Side-chain substitutions in a minibinder for a Gcp-like protein

The target is a Gcp-like domain-containing protein from Bacteroidota.

Target sequence: MALLLHIDTATAYAGVCLSLNGKVLAMKEHADQKNHAAFLQPAIQEIMKMAGKSLANIDAIAVTAGPGSYTGIRVGLSSAKGICFALNKPLILLNTLQVIAAAALEHLAIEDKGINTLIYPMIDARRMEVFTGVYNQKLLEIGKTAAIILDHAFFNSLPKEPQIAFCGDGSLKIPAEFISNNKLLINSQHHVNQMITLAEREFEAGNFANLAYAEPFYVKEFYQAQK

Starting binder sequence: SERAEILEAARRILGRRASAAAQEAFDRIKSAPDSGDPFTLVLGASYVYSIFDMDDDDDDDDDDDEDDEIVFELLRAVRRFVRSDRRRRDR

In silico complex, binder last:
């Protein structure tokens, strides 16, 4: 039973969400990437007030740590670290691609019953690249986060047996000829509340970041990959 | 006072990176009530940290480490205030 604060500013769609026992108590979202920093403090204050909770009652804070917008990720992570440090609360880091995959899985669970599916969440990167990874239907990472080029070699390397679901804003770069009966494009927006199940798992497992050393390594590594 | 320490730490940060956003962050800390909820100061300090950290560039600039230390001085001052306020309330 945990009271968790969730922060996602890794993409253009920012949000804060407070959950208790895996259920949303209050949530606020914002679609203006340039104002993520100005959004967070008032939004956190408002959702705590709406829920009738004090920040002292929070059991942990979960934040998306990348890949995604370099500036956006730093805003969210810095805010989370500041609160966790001041209040002596645990910090949970989540992969942005995993959250995007969670949103896609919710869509699939309604439509594609009983089909084994691998989920390829994708975030737009520079040029012809995307950041992607591979997740199963339990949202376990089975293919590591990497920058890839969406070319014939990539699509020819995909497994043949499972259904494949592409999602996230990077999936919009996929040429239509690679979409088929078993290669789906899931056009859904993820929201901050899709962090809840993932954060609950990390909280129950005791998987907390070290506040002194928590950094958005994925964001900096991705920007420096082409030196 | 503990509040004065927090305001002084926030002024040092504003002096290193003067901007409209940094000034707004400072003003939020300054407007927090003296006898008020310590969590307003916590949120204000994390706003200062997020704005200051958001303006980092990708250059190999050693100033990023110094900026982090100054911001953590602010956060430590707020943490001391929160702990001191709890002890006063437990009397």
């Amino acid at each position: 039973m945990a009271l968790l604060l969730h922060i996602d500013t890794a993409t253009a769609y920012a949000g804060v969400c407070l959950s208790l026992n895996g259920k949303v108590l209050a949530m606020k979202e914002h679609a203006d990437q340039k104002n993520h920093a100005a959004f967070l403090q008032p939004a956190i204050q408002e959702i705590m007030k709406m829920a009738g909770k004090s920040l002292a009652n929070i059991d942990a804070i979960a934040v998306t740590a990348g890949p995604g917008s370099y500036t956006g990720i730093r805003v969210g992570l810095s805010s989370a670290k500041g609160i966790c440090f001041a209040l002596n609360k645990p910090l949970i880091l989540l992969n942005t691609l995993q959250v995007i995959a969670a949103a896609a899985l919710e869509h699939l669970a309604i439509e594609d019953k009983g089909i084994n599916t691998l989920i390829y969440p994708m975030i737009d990167a520079r040029r012809m690249e995307v950041f992607t990874g591979v997740y199963n239907q339990k949202l376990l990472e089975i293919g590591k986060t990497a920058a890839i080029i969406l070319d014939h070699a990539f699509f020819n390397s995909l497994p043949k047996e499972p259904q494949i679901a592409f999602c996230g804003d990077g999936s919009l770069k996929i040429p239509a000829e690679f979409i088929s009966n078993n290669k789906l494009l899931i056009n859904s927006q993820h929201h901050v509340n899709q962090m809840i199940t993932l954060a609950e798992r990390e909280f129950e497992a005791g998987n907390f970041a070290n506040l002194a050393y928590a950094e958005p390594f994925y964001v900096k590594e991705f920007y420096q990959a082409q030196k | 006072s503990e509040r004065a320490e927090i305001l002084e730490a926030a002024r040092r940060i504003l002096g290193r990176r003067a901007s409209a956003a940094a000034q707004e962050a400072f003003d939020r800390i300054k407007s927090a009530p003296d006898s008020g909820d310590p969590f307003t100061l916590v949120l204000g300090a994390s706003y200062v940290y997020s704005i200051f950290d958001m303006d980092d560039d990708d250059d190999d600039d050693d100033d990023d480490d110094e900026d982090d230390e100054i911001v953590f001085e602010l956060l430590r001052a707020v943490r001391r205030f929160v702990r001191s306020d709890r002890r006063r309330r437990d009397r």

All structures and outcomes below are predictions from a structural model, and none has been verified by experiment.

The first candidate changes binder Leu43 to Gln, which is predicted to weaken binding. Leucine, on the binder's third helix, lies against target Gln41, Ile44, Gln45 and Leu55. With glutamine, the model finds no reliable arrangement of the complex. A polar amide is probably a poor partner for the hydrocarbon side chains in this patch.

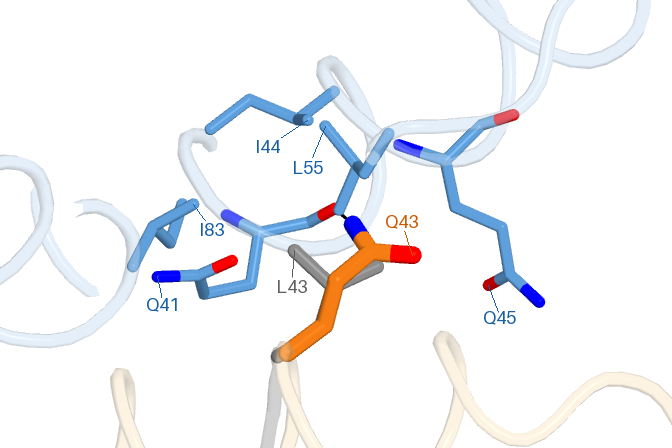
Binder Leu43 to Gln beside target Gln41, Ile44, Gln45, Leu55 and Ile83, with the old side chain gray, the new one orange and target residues blue. Here and below, any dashes link polar atoms that lie close in one sampled model; only those that persist from model to model count as bonds in the text.

Changing binder Ser50 to Phe is computed to be unfavorable. This third-helix serine only grazes target Val75, Ser78 and Ser79, and the variant's placement is uncertain. A lightly touched surface need not border a cavity, and the ring may simply lack room.

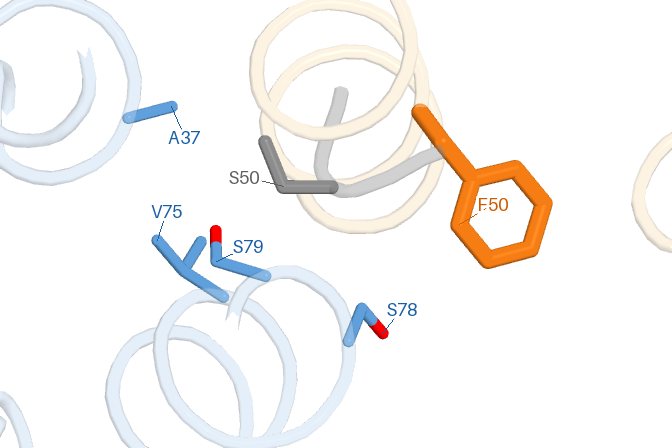
Binder Ser50 to Phe, overlaid on the earlier design's pose, with target Ala37, Val75, Ser78 and Ser79.

Binder Val42 to Pro is predicted to weaken binding. Valine meets a nonpolar cluster of target Ile83, Ala86 and Leu87, whereas the proline variant has no dependable binding position. Proline lacks the backbone amide hydrogen used in helical hydrogen bonding, so it may distort the third helix as well as alter the packing.

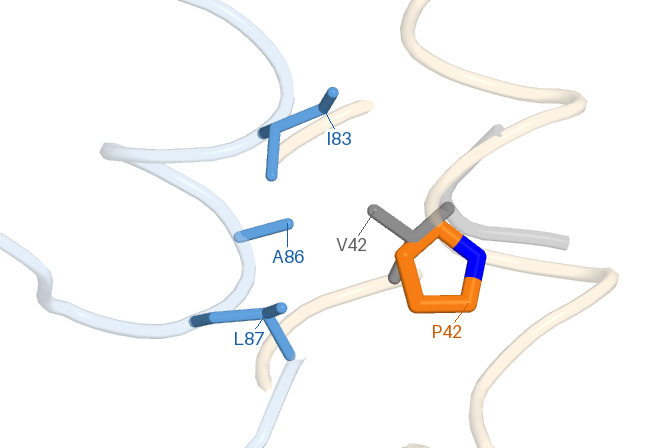
Binder Val42 to Pro near target Ile83, Ala86 and Leu87.

On the fourth helix, binder Val82 to Phe is computed to be unfavorable. Valine rests against target Leu87, and with phenylalanine the model cannot place the binder with confidence. Both residues are hydrophobic, which suggests a problem of size or shape.

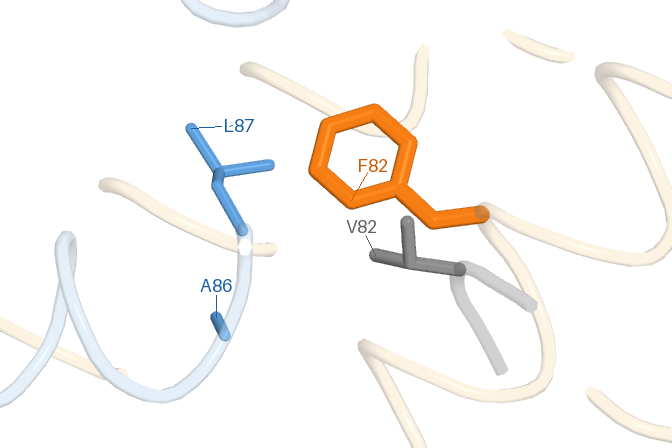
Binder Val82 to Phe near target Ala86 and Leu87.

Replacing binder Arg86 with Leu is predicted to strengthen binding. The arginine, farther along the fourth helix, has no persistent target contact, while leucine brushes target Ala56. A nonpolar residue may suit this edge better, although so light a contact is an incomplete explanation. Leu86 enters the working design.

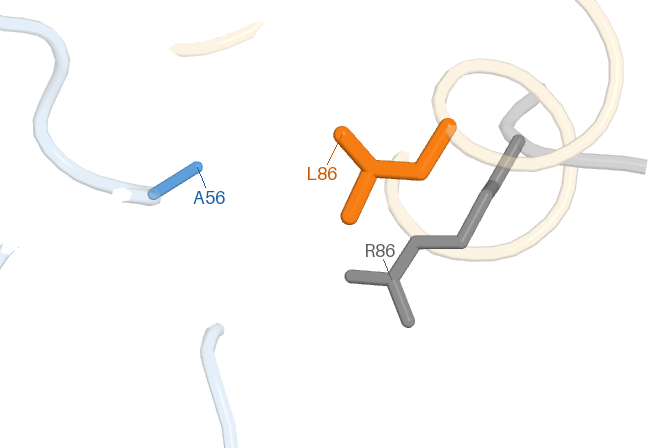
Binder Arg86 to Leu beside target Ala56.

Binder Arg79 to Asn is computed to be strongly unfavorable. From the fourth helix, arginine lies along target Phe85 and Ala86, and its replacement leaves the complex poorly defined. Arginine offers a long hydrocarbon stem as well as a charge, and asparagine is probably too short to cover the same surface.

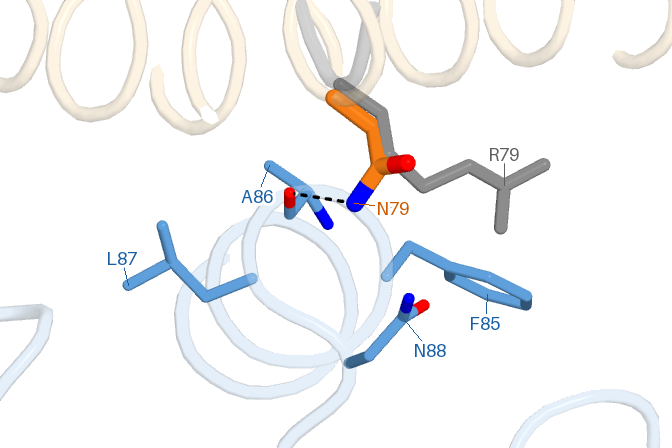
Binder Arg79 to Asn with target Phe85, Ala86, Leu87 and Asn88.

The next candidate combines binder Arg28 to Lys with Leu75 to Ala and is predicted to weaken binding greatly. Arg28, on the second helix, touches target Pro42, while Leu75, on the fourth, meets target Phe85. No trustworthy pose emerges for the variant. Lysine keeps the charge but changes its shape, and alanine removes nonpolar surface, so either could be responsible.

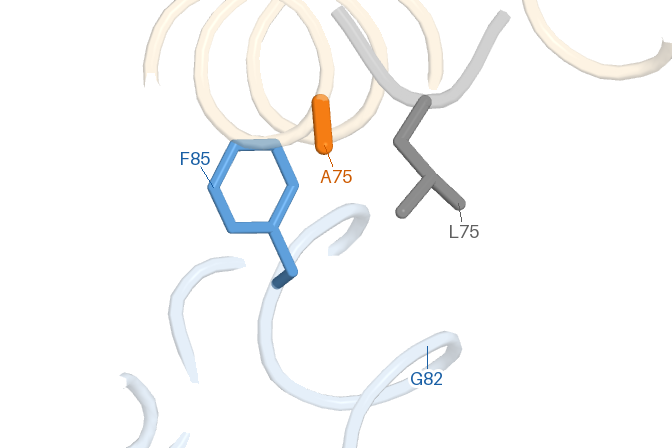
Binder Leu75 to Ala, overlaid on the earlier design's pose, with target Gly82 and Phe85.

Binder Val42 to Met, together with Leu86 to Arg, is computed to be highly unfavorable. Valine's packing against target Ile83, Ala86 and Leu87 and leucine's light touch on target Ala56 give way to an uncertain interface. Restoring Arg86 undoes an earlier gain, but the starting design docks with that residue. Methionine therefore probably contributes, perhaps because its longer chain fits the cluster poorly.

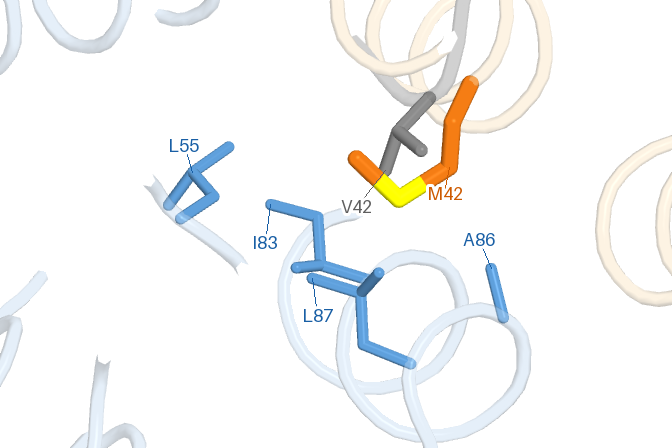
Binder Val42 to Met among target Leu55, Ile83, Ala86 and Leu87.

Substituting Arg for binder Asp68 is predicted to strengthen binding. Neither residue makes steady contact with the target from this fourth-helix position, and binder Val82 loosens against target Leu87, so the contacts do not explain the gain. Reversing a charge beside the binder's long acidic stretch might ease internal repulsion. The working design takes up Arg68.

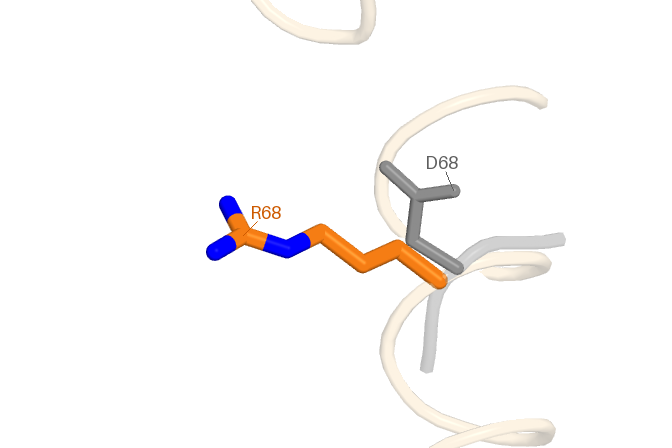
Binder Asp68 to Arg, with no target residue near enough to be drawn.

Binder Ser50 to Ala leaves predicted binding about the same. Both side chains sit against target Ser78. Elsewhere, binder Met54 gains contact with target Arg74, while binder Leu43 and Ser46 draw away from target Gln41 and Ser79, respectively. Considered alongside the phenylalanine result, this suggests that small size matters more than the hydroxyl. The working design keeps serine.

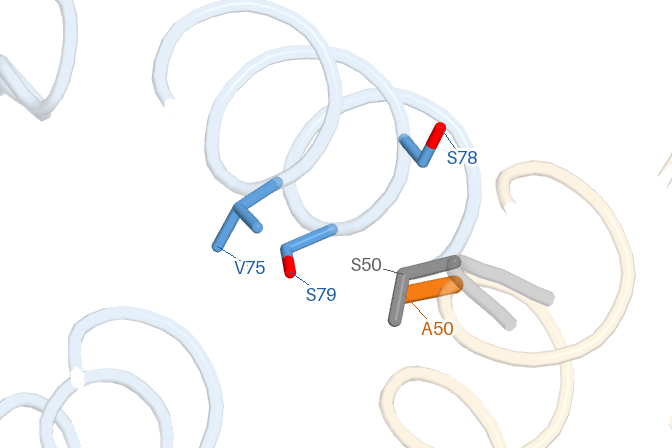
Binder Ser50 to Ala near target Val75, Ser78 and Ser79.

Shortening binder Leu43 to Ala is predicted to weaken binding sharply. In the working design, leucine nestles among target Gln41, Ile44, Gln45, Leu55 and Ile83, and with alanine the model settles on no clear docking position. Glutamine offers bulk but is polar, while alanine is nonpolar but small. The site appears to need both bulk and hydrophobicity.

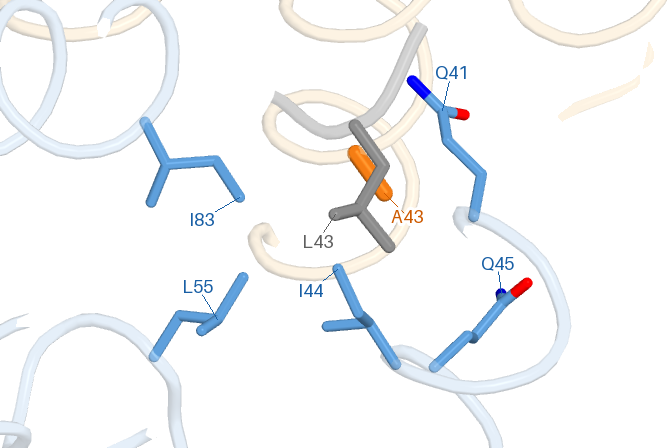
Binder Leu43 to Ala with target Gln41, Ile44, Gln45, Leu55 and Ile83.

A candidate pairing binder Tyr47 to Trp with Val82 to Leu is computed to be strongly unfavorable. Tyrosine, on the third helix, lies against target Ala37 and Gln41, and valine just reaches target Leu87. The variant cannot be positioned reliably. Both substitutions add volume, making crowding plausible, but their effects cannot be separated.

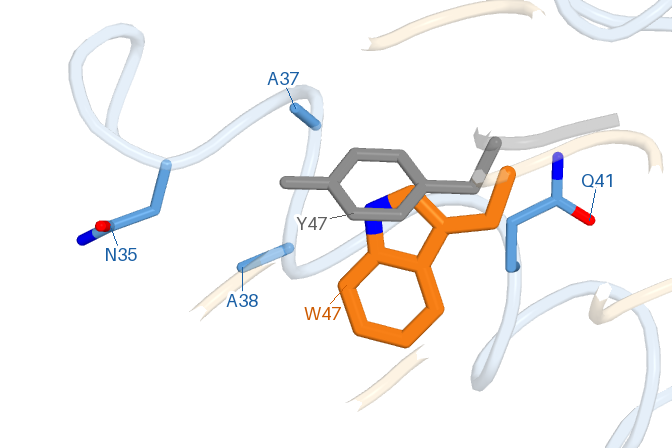
Binder Tyr47 to Trp near target Asn35, Ala37, Ala38 and Gln41.

Binder Phe39 to Tyr is computed to be roughly neutral. Phenylalanine, early in the third helix, touches target Leu55, Ala56 and Leu87, and tyrosine keeps the contacts with Leu55 and Ala56. The added hydroxyl brings no evident benefit, and the substitution is not carried forward.

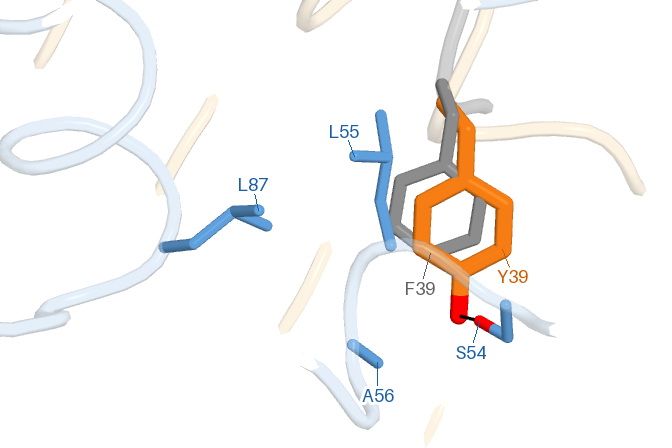
Binder Phe39 to Tyr beside target Ser54, Leu55, Ala56 and Leu87.

Changing binder Phe39 to Ala is predicted to strengthen binding greatly. Alanine retains contact with target Leu55 but gives up Ala56 and Leu87. Around it, binder Asp37 forms a hydrogen bond to target Ser54, binder Val42 reaches target Leu55, and binder Arg79 meets target Asn88. Binder Val42 and Ser46 lose target Ala86 and Ser79, respectively, and the salt bridge from binder Asp53 to target Arg74 disappears. Either aromatic ring may prevent neighboring residues from settling against the target, so a residue's own contacts can be a poor guide to its value. Ala39 joins the working design.

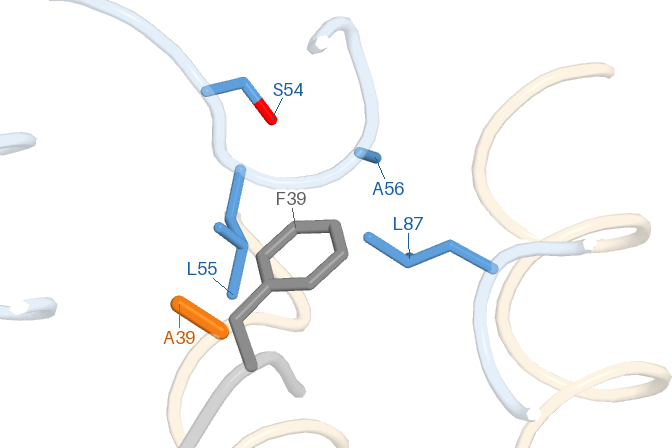
Binder Phe39 to Ala beside target Ser54, Leu55, Ala56 and Leu87.

With binder Tyr49 changed to Ala, predicted binding is essentially unchanged. The tyrosine extends from the third helix over target Ser78, Lys81 and Gly82, while alanine only skims Ser78. Binder Val42, Ser46 and Asp53 recover the interactions just lost, but binder Ser50 leaves target Ser78 and binder Arg79 loses a hydrogen bond to the backbone of target Phe85. These shifts may offset one another. Tyrosine stays in the working design.

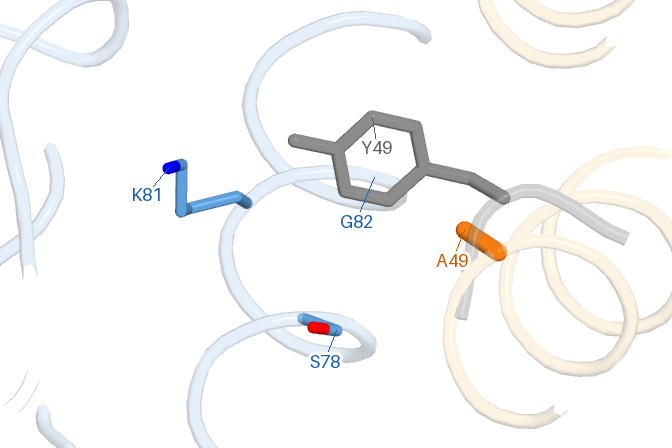
Binder Tyr49 to Ala with target Ser78, Lys81 and Gly82.

Binder Tyr47 to Lys, combined with Asp67 to Arg, is computed to be favorable. Where tyrosine rests on target Ala37 and Gln41, lysine keeps the Gln41 packing and donates hydrogen bonds to that residue and to the Ala37 backbone. Position 67, on the fourth helix, has no lasting target contact before or after. Binder Arg28 and Ser50 gain hydrogen bonds to target Gln45 and Ser78, respectively, while binder Asp37 and Asp53 lose theirs to target Ser54 and Ser78. A flexible donor plausibly suits this polar edge, but the charge reversal at 67 could also contribute. Both substitutions are kept.

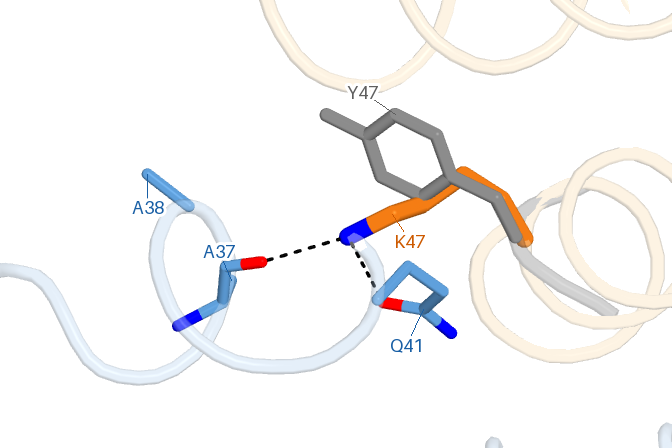
Binder Tyr47 to Lys near target Ala37, Ala38 and Gln41.

This last candidate is the best overall, with a confidently modelled interface and much stronger predicted binding than the starting design. It carries Phe39 to Ala, Tyr47 to Lys, Asp67 to Arg, Asp68 to Arg and Arg86 to Leu.

Final binder sequence: SERAEILEAARRILGRRASAAAQEAFDRIKSAPDSGDPATLVLGASKVYSIFDMDDDDDDDDDDDERREIVFELLRAVRRFVRSDLRRRDR

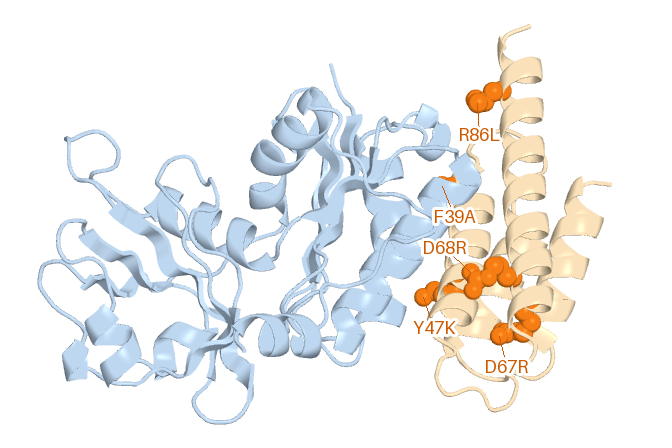
The whole final complex, with the target pale blue, the binder pale orange and side chains that differ from the start as orange spheres.

For this target, the predictions favor a closely fitted nonpolar center, with binder Val42 and Leu43 covering target Ile44, Leu55, Ile83 and Leu87. They favor alanine over an aromatic ring at binder position 39, a small residue at 50, compact valine at 82 and leucine at 86. Binder Arg79 supplies a long side chain across target Phe85, Ala86 and Asn88, supported by binder Phe72 and Leu75 on Phe85, while binder Tyr49 appears dispensable.

At the margins, the best model places hydrogen-bonding groups from binder Arg28, Thr40, Ser46 and Lys47 near target Gln41 and Gln45, and acidic binder Asp56 opposite target Arg74. Away from the contact surface, arginine is favored at binder position 68, and possibly at 67, where it was tested only alongside Lys47. The predictions argue against a small or polar residue at binder position 43, proline and probably methionine at 42, a short side chain at 79, and large rings at 50 or 82.